# Mutating a minibinder against an HPF/RaiA family protein

The starting design is an 89-residue minibinder that lays its fourth strand alongside a strand of its target, an HPF/RaiA family ribosome-associated protein from an Acidobacteriota bacterium.

Target sequence: MAKVTFTVNELHASDPGLAQELETEISSAAERSDPRRSLDCRILVDHDLEGRPARVRVQFERPGWVKSFGVSLNQPLSDVRQAAEGVLGSR

Starting binder sequence: MKKEEIKKIIKEYMKELEEELLEELFELLEESEYQAYKIKPKEINIYLLDKKNNLYILDYDIKEKKLYMEAIPNLSEKEIEEIIKEIEQ

The predicted pose of the binder on its target:
Amino acid sequence: MAKVTFTVNELHASDPGLAQELETEISSAAERSDPRRSLDCRILVDHDLEGRPARVRVQFERPGWVKSFGVSLNQPLSDVRQAAEGVLGSR
Amino acid sequence: MKKEEIKKIIKEYMKELEEELLEELFELLEESEYQAYKIKPKEINIYLLDKKNNLYILDYDIKEKKLYMEAIPNLSEKEIEEIIKEIEQ
């Protein structure tokens, strides 16, 4: 079973339900990609010019590499899973 | 061509990356339709576009021996044209 450690998740302060949903989707994607490896993950929120959350950057980190992707806050969680799987090379 | 050039670059400059990561890079390269690269004093930039219009931007820090990879999925044809133009300037 893959172990994803969410070292930062900025959504917990403003939208804890979405924060948990993203963690669940990202953990599922990591398990499908490499179920035997552990990863650190950061979920960072980018704000628009009015200070409202607009995008999420997801960063996976291990020694030697950082892999990242971005998602809009208004897109479906299945798109988040697909993006994470693409970045982690689950194919 | 460019695939073989990039293979040489990965093997020469990036050989200290984990073998699993190297295998992933070679797979991305094999599946790519468009490739570009730039070798700079402190970093190597590699751009790979696959057939599904996903762009992978690879930035390898030569000193720290660390790979930064960003995936930009589902680019439009116009976005691809603009990105290729910018890369090739």

Binder residues Leu67, Met69 and Ala71 form backbone hydrogen bonds along target Gly64, Val66 and Ser68. Binder Leu21 rests against target Trp65, and binder Tyr68 against target Val66. Salt bridges link binder Glu18, Glu20, Glu24 and Lys66 to target Arg62, Arg37, Lys67 and Glu61, respectively.

Every structure and binding outcome here is computed, not measured. Each variant is made from the baseline, the best design so far, and compared with it. Mutations are always in the binder.

## Asn74Lys

Binder Asn74 lies in a loop and has no steady contact with the target. What does a longer, positive side chain do here?

Result: The variant ranks about level with the baseline and is not kept. Lys74 forms a salt bridge with target Asp79, but an ion pair on a loop may gain little over contact with water.

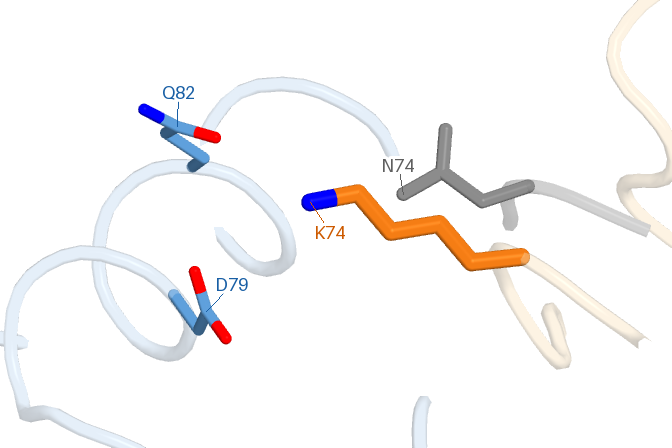
Asn74Lys, with the old side chain in gray, the new one in orange, and target Asp79 and Gln82 in blue. Each close-up shows one of several predicted models, with close polar atoms joined by dashes; only those that persist from model to model count as bonds in the text.

## Glu24Tyr

Glu24, on the binder's second helix, pairs with target Lys67. How does tyrosine fare in its place?

Result: It is strongly disfavored by the calculation and is dropped. The binder can no longer be placed reliably, which suggests that a neutral ring cannot stand in for the charge pair.

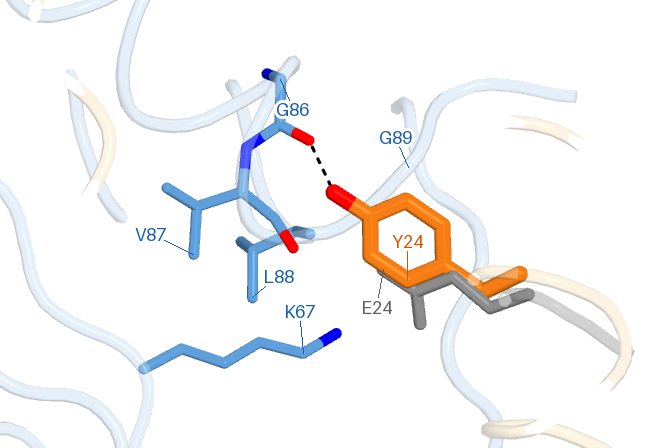
Glu24Tyr with target Lys67 and Gly86 through Gly89.

## Glu70Gln

Glu70, on the binder's fourth strand, only grazes target Ser68. What follows when glutamine removes its charge but preserves its shape?

Result: The prediction is essentially unchanged, and the baseline stays. Gln70 grazes the same serine, so the charge appears to matter little.

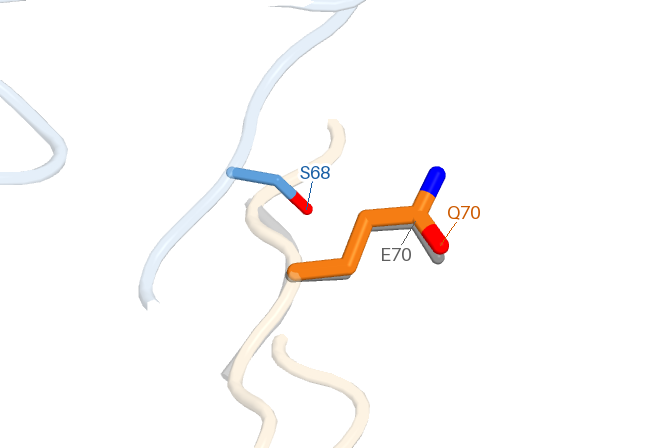
Glu70Gln beside target Ser68.

## Glu18Ala

Binder Glu18 reaches from a loop to form a salt bridge with target Arg62. What is the effect of trimming it to alanine?

Result: The mutation is predicted to weaken binding and is not kept. The modelled arrangement becomes uncertain, probably because a methyl group offers the arginine no charged partner.

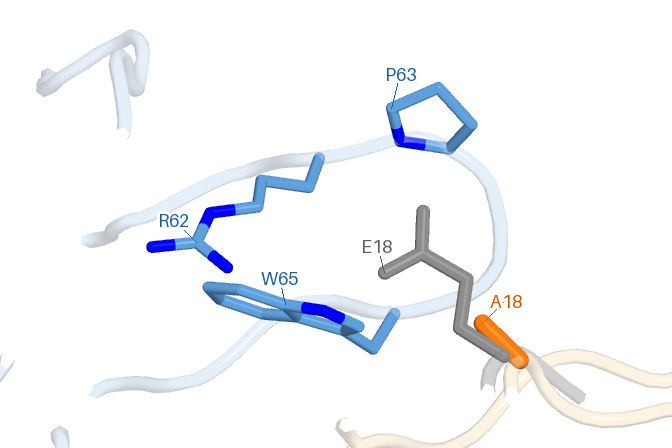
Glu18Ala with target Arg62, Pro63 and Trp65.

## Tyr68Met

Tyr68, on the binder's fourth strand, leans against target Val66. How does flexible, nonpolar methionine compare?

Result: This variant ranks lower, so tyrosine stays. No dependable model of the complex emerges, but a broad, rigid ring may cover the valine better than a slender chain does.

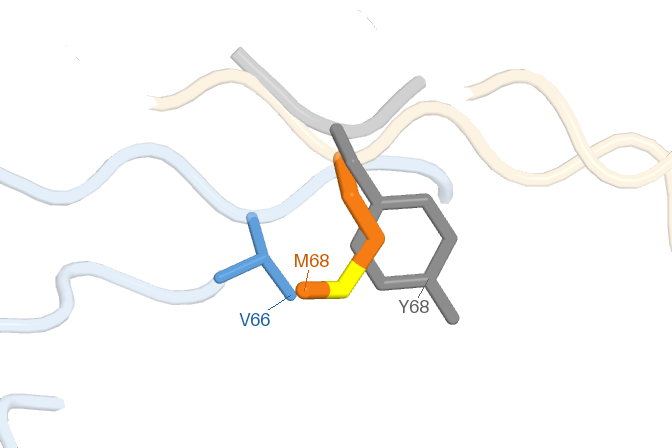
Tyr68Met beside target Val66.

## Glu24Ile, Tyr56Leu and Lys65Tyr

In the binder, Glu24 pairs with target Lys67, Tyr56 on the third strand has no steady target contact, and Lys65 on the fourth brushes target Gly64. What happens when all three become less polar?

Result: The variant comes out far behind in the prediction and is discarded. Its position on the target is unresolved. Loss of the Glu24 salt bridge is a plausible cause, given Glu24Tyr, though the other mutations may contribute.

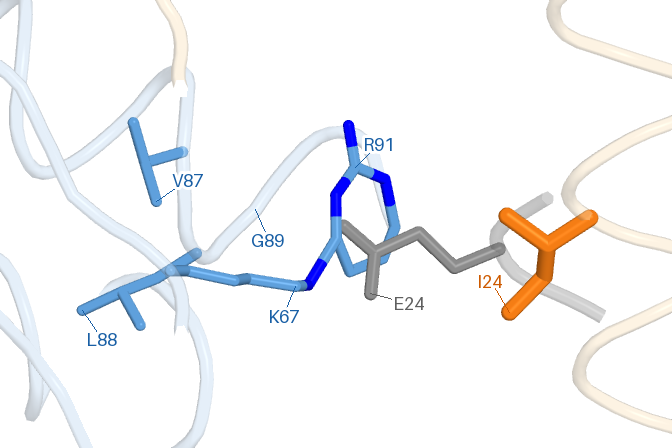
Glu24Ile with target Lys67, Val87, Leu88, Gly89 and Arg91.

## Glu18Tyr, Glu24Tyr and Tyr68Lys

Binder Glu18 and Glu24 pair with target Arg62 and Lys67, while binder Tyr68 covers target Val66. What comes of turning both acids into tyrosines and the tyrosine into lysine?

Result: The combination is predicted to weaken binding greatly and is set aside. It yields no trustworthy placement. Glu24Tyr alone carries a large penalty, so the share of the other two cannot be read from this variant.

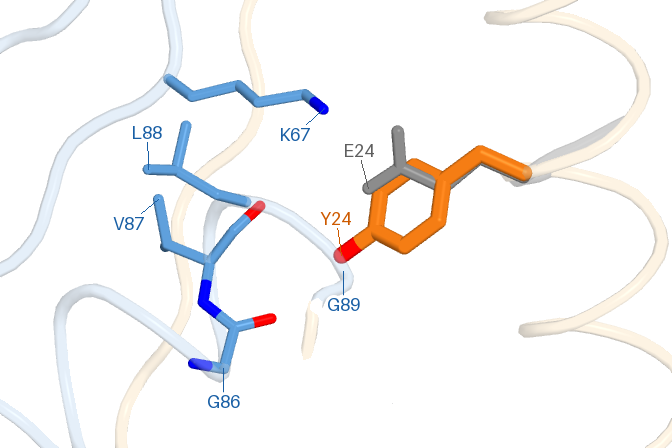
Glu24Tyr, laid onto the earlier design's pose, with target Lys67 and Gly86 through Gly89.

## Ala71Leu

Ala71, on the binder's fourth strand, makes a backbone hydrogen bond with target Ser68. What does a larger nonpolar side chain change?

Result: Leucine is strongly favored by the calculation, and this variant becomes the baseline. Leu71 keeps the backbone bond and nestles against Ala83, Gly86 and Val87 on a target helix. The gain likely comes from burying nonpolar surface beyond alanine's reach, with the glycine leaving room for a close approach.

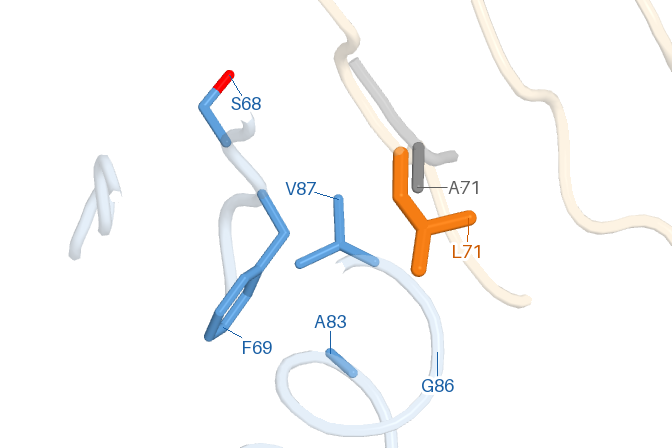
Ala71Leu with target Ser68, Phe69, Ala83, Gly86 and Val87.

## Lys2Ile, Glu33Arg and Tyr56Phe

Binder Lys2, in the first helix, and Glu33, in the first strand, have no steady target contacts. Binder Tyr56 now brushes target Gly86. How do these three mutations fare together?

Result: The variant ranks higher, and all three are carried into the new baseline. Ile2 and Arg33 still lack steady contacts, while Phe56 lightly meets target Gly86 and Val87. Removing the hydroxyl may suit this nonpolar patch, but such faint contacts do not settle which mutation is responsible.

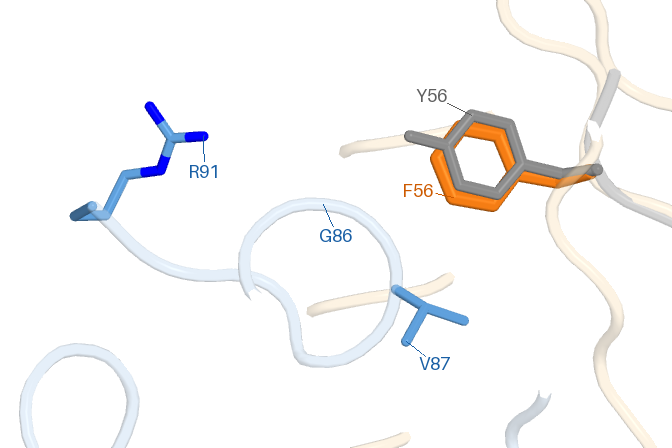
Tyr56Phe with target Gly86, Val87 and Arg91.

## Tyr68Glu

Binder Tyr68 still lies against target Val66. What if an acid replaces the ring?

Result: Glutamate is disfavored by the calculation and is not adopted. It only skims the valine. Binder Lys66 also loses its salt bridge with target Glu61, and binder Met69 a backbone hydrogen bond to target Ser68. As with methionine, the likely cost is the missing ring, which may also steady its neighbors.

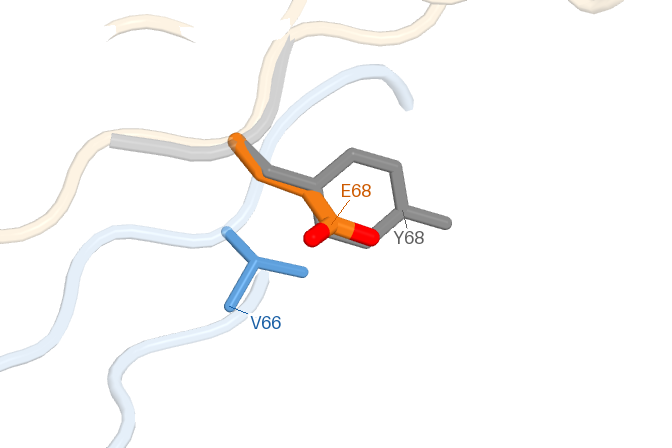
Tyr68Glu beside target Val66.

## Glu70Leu

Binder Glu70 has only a glancing contact with target Ser68. Does a nonpolar side chain make a difference?

Result: The ranking hardly moves, and Glu70 is retained. Leu70 makes faint contact with target Ser68 and Phe69. Together with Glu70Gln, this suggests that the side chain here contributes little to the interface.

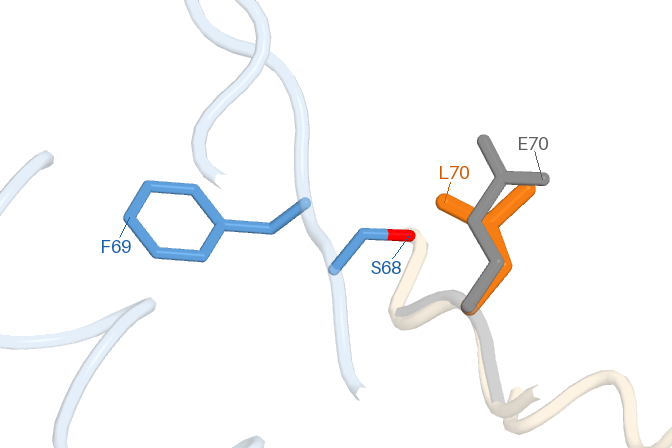
Glu70Leu with target Ser68 and Phe69.

## Glu24Asp, Leu67Asn and Leu71Trp

Binder Glu24 pairs with target Lys67, and binder Leu67 bonds through its backbone to target Gly64 and Val66. Binder Leu71 bonds to target Ser68 and sits against the target helix. What do a shorter acid, a polar amide and a bulky ring do together?

Result: The variant ranks far lower and is dropped, with no well-defined complex predicted. Aspartate might fall short of the lysine, asparagine might unsettle the strand, and tryptophan might crowd the helix, but these effects cannot be separated.

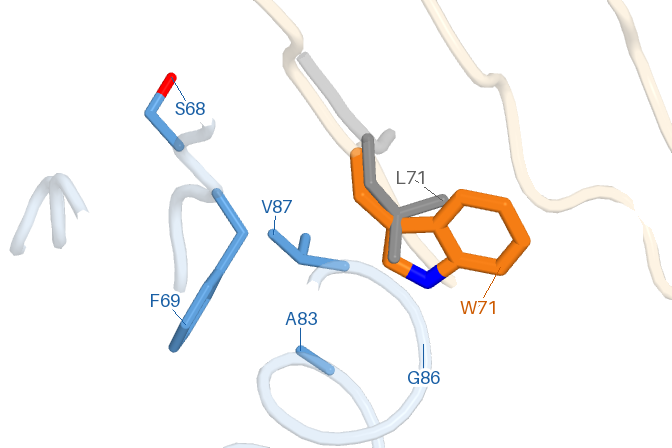
Leu71Trp with target Ser68, Phe69, Ala83, Gly86 and Val87.

## Lys66Tyr

Lys66, on the binder's fourth strand, forms a salt bridge with target Glu61 and lies along target Gly64 and Trp65. How does an aromatic side chain compare?

Result: Tyrosine comes out behind in the prediction, so lysine stays. Tyr66 contacts target Gly64, Trp65 and Val66, but the salt bridge is gone, and binder Met69 loses a backbone hydrogen bond to target Ser68. The added packing apparently does not repay those polar interactions.

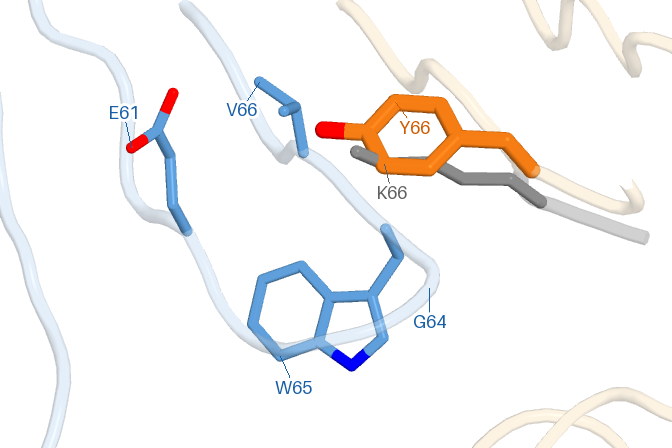
Lys66Tyr with target Glu61, Gly64, Trp65 and Val66.

## Phe56Gln

Binder Phe56 makes only light contact with target Gly86 and Val87. What happens when polar glutamine takes its place?

Result: Predicted binding weakens sharply, and Phe56 is kept. Gln56 has no steady target contact, binder Met69 loses its packing against target Val87, and binder Leu71 loses target Ala83. The ring therefore seems to act indirectly, bracing the side chains that meet the helix.

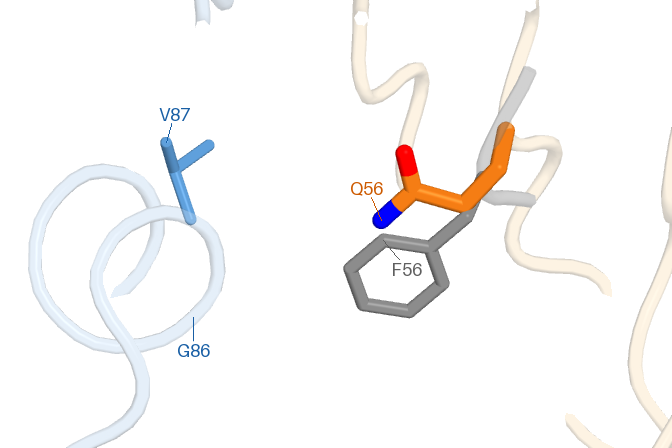
Phe56Gln with target Gly86 and Val87.

## Glu18Asp, Glu20Lys and Leu67Arg

In this baseline, binder Glu18 pairs with target Arg37 and Arg62. Glu20, on the binder's second helix, also pairs with target Arg37, close to the like-charged target Asp34. Binder Leu67 makes backbone bonds with target Gly64 and Val66. What follows from shortening the first and making the others positive?

Result: The calculation strongly disfavors the set, and the baseline stands. The binder's placement is too uncertain to assign contacts. New positive charges may repel the target's arginines, though no single mutation can be blamed.

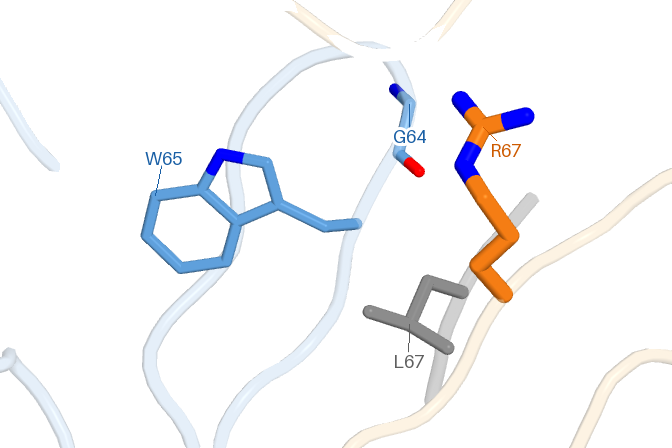
Leu67Arg, laid onto the earlier design's pose, with target Gly64 and Trp65.

## Glu20Tyr

Binder Glu20 has both an opposite charge, target Arg37, and a like charge, target Asp34, nearby. How does a neutral ring fare there?

Result: The two designs rank about equally, and Glu20 remains. Tyr20 rests against target Arg37 and hydrogen-bonds to target Trp65. These contacts, with relief from the repulsion, may offset the lost salt bridge.

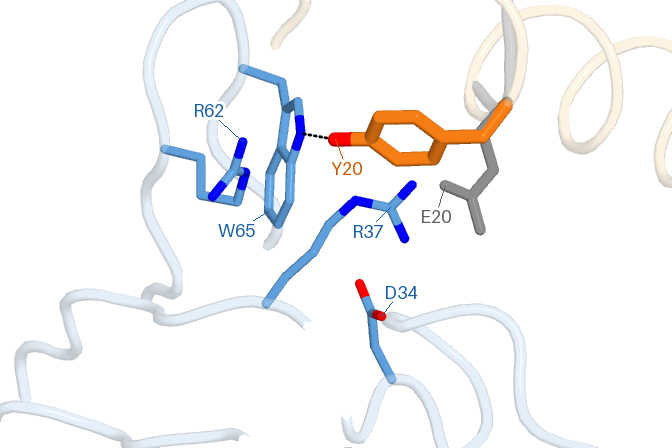
Glu20Tyr with target Asp34, Arg37, Arg62 and Trp65.

## Glu24Lys

Binder Glu24 retains its salt bridge with target Lys67. What does reversing its charge do?

Result: The variant falls far behind in the prediction and is not kept. No reliable binding arrangement is found. Attraction presumably turns into repulsion, consistent with the large penalty in every variant that replaces this glutamate.

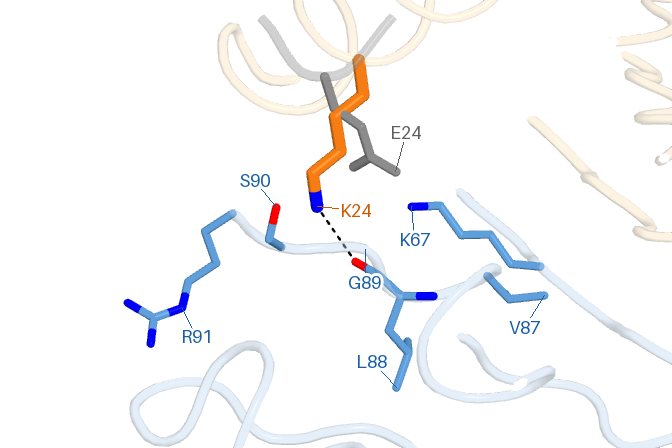
Glu24Lys with target Lys67 and Val87 through Arg91.

## Met69Ala

Met69, on the binder's fourth strand, bonds to the backbone of target Val66 and Ser68 and presses against target Lys67 and Val87. What happens when its side chain shrinks to a methyl group?

Result: Alanine ranks much lower, so methionine stays. Ala69 preserves the strand pairing and the contact with target Lys67, but loses target Val87 and an additional backbone hydrogen bond to target Ser68. Methionine's reach to the helix probably accounts for much of the difference.

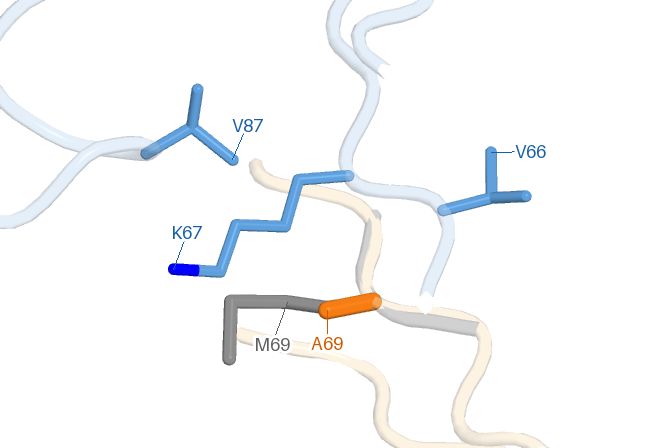
Met69Ala with target Val66, Lys67 and Val87.

## The final design and what the target wants

The best design overall carries Lys2Ile, Glu33Arg, Tyr56Phe and Ala71Leu. It ranks far higher than the start, and its interface is predicted with confidence.

Final binder sequence: MIKEEIKKIIKEYMKELEEELLEELFELLEESRYQAYKIKPKEINIYLLDKKNNLFILDYDIKEKKLYMELIPNLSEKEIEEIIKEIEQ

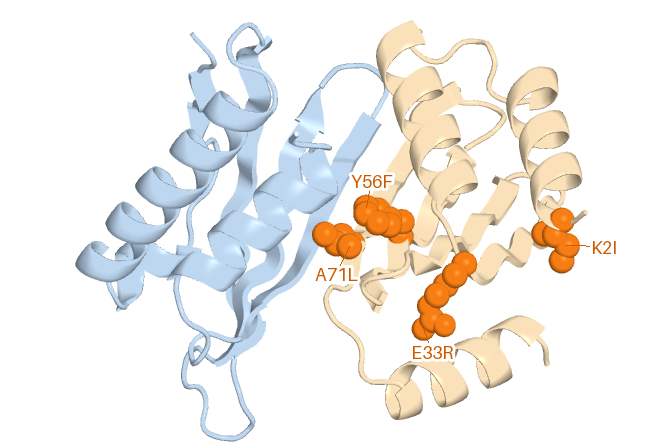
The whole final complex, with the target in pale blue, the binder in pale orange, and side chains that differ from the start as orange spheres.

The predictions favor a binder strand that pairs with the target backbone from Gly64 to Ser68 and extends nonpolar side chains to the neighboring helix. Leucine at binder position 71 covers target Ala83, Gly86 and Val87, methionine at 69 reaches target Val87, and phenylalanine at 56 appears to support both. At binder position 68, tyrosine is preferred to methionine or glutamate for covering target Val66.

Around this core, the predictions favor complementary charges: above all binder Glu24 for target Lys67, then binder Glu18 for target Arg37 and Arg62, and binder Lys66 for target Glu61. There is more freedom at binder positions 20, which accepts tyrosine, 70, which accepts glutamine or leucine, and 74, which accepts lysine.

They disfavor removing the charge at binder positions 18, 24 or 66, reversing it at 24, trimming Met69 to alanine, or exchanging the ring at 56 for a polar chain. A residue with little direct target contact, such as Phe56, may still hold the predicted interface in shape.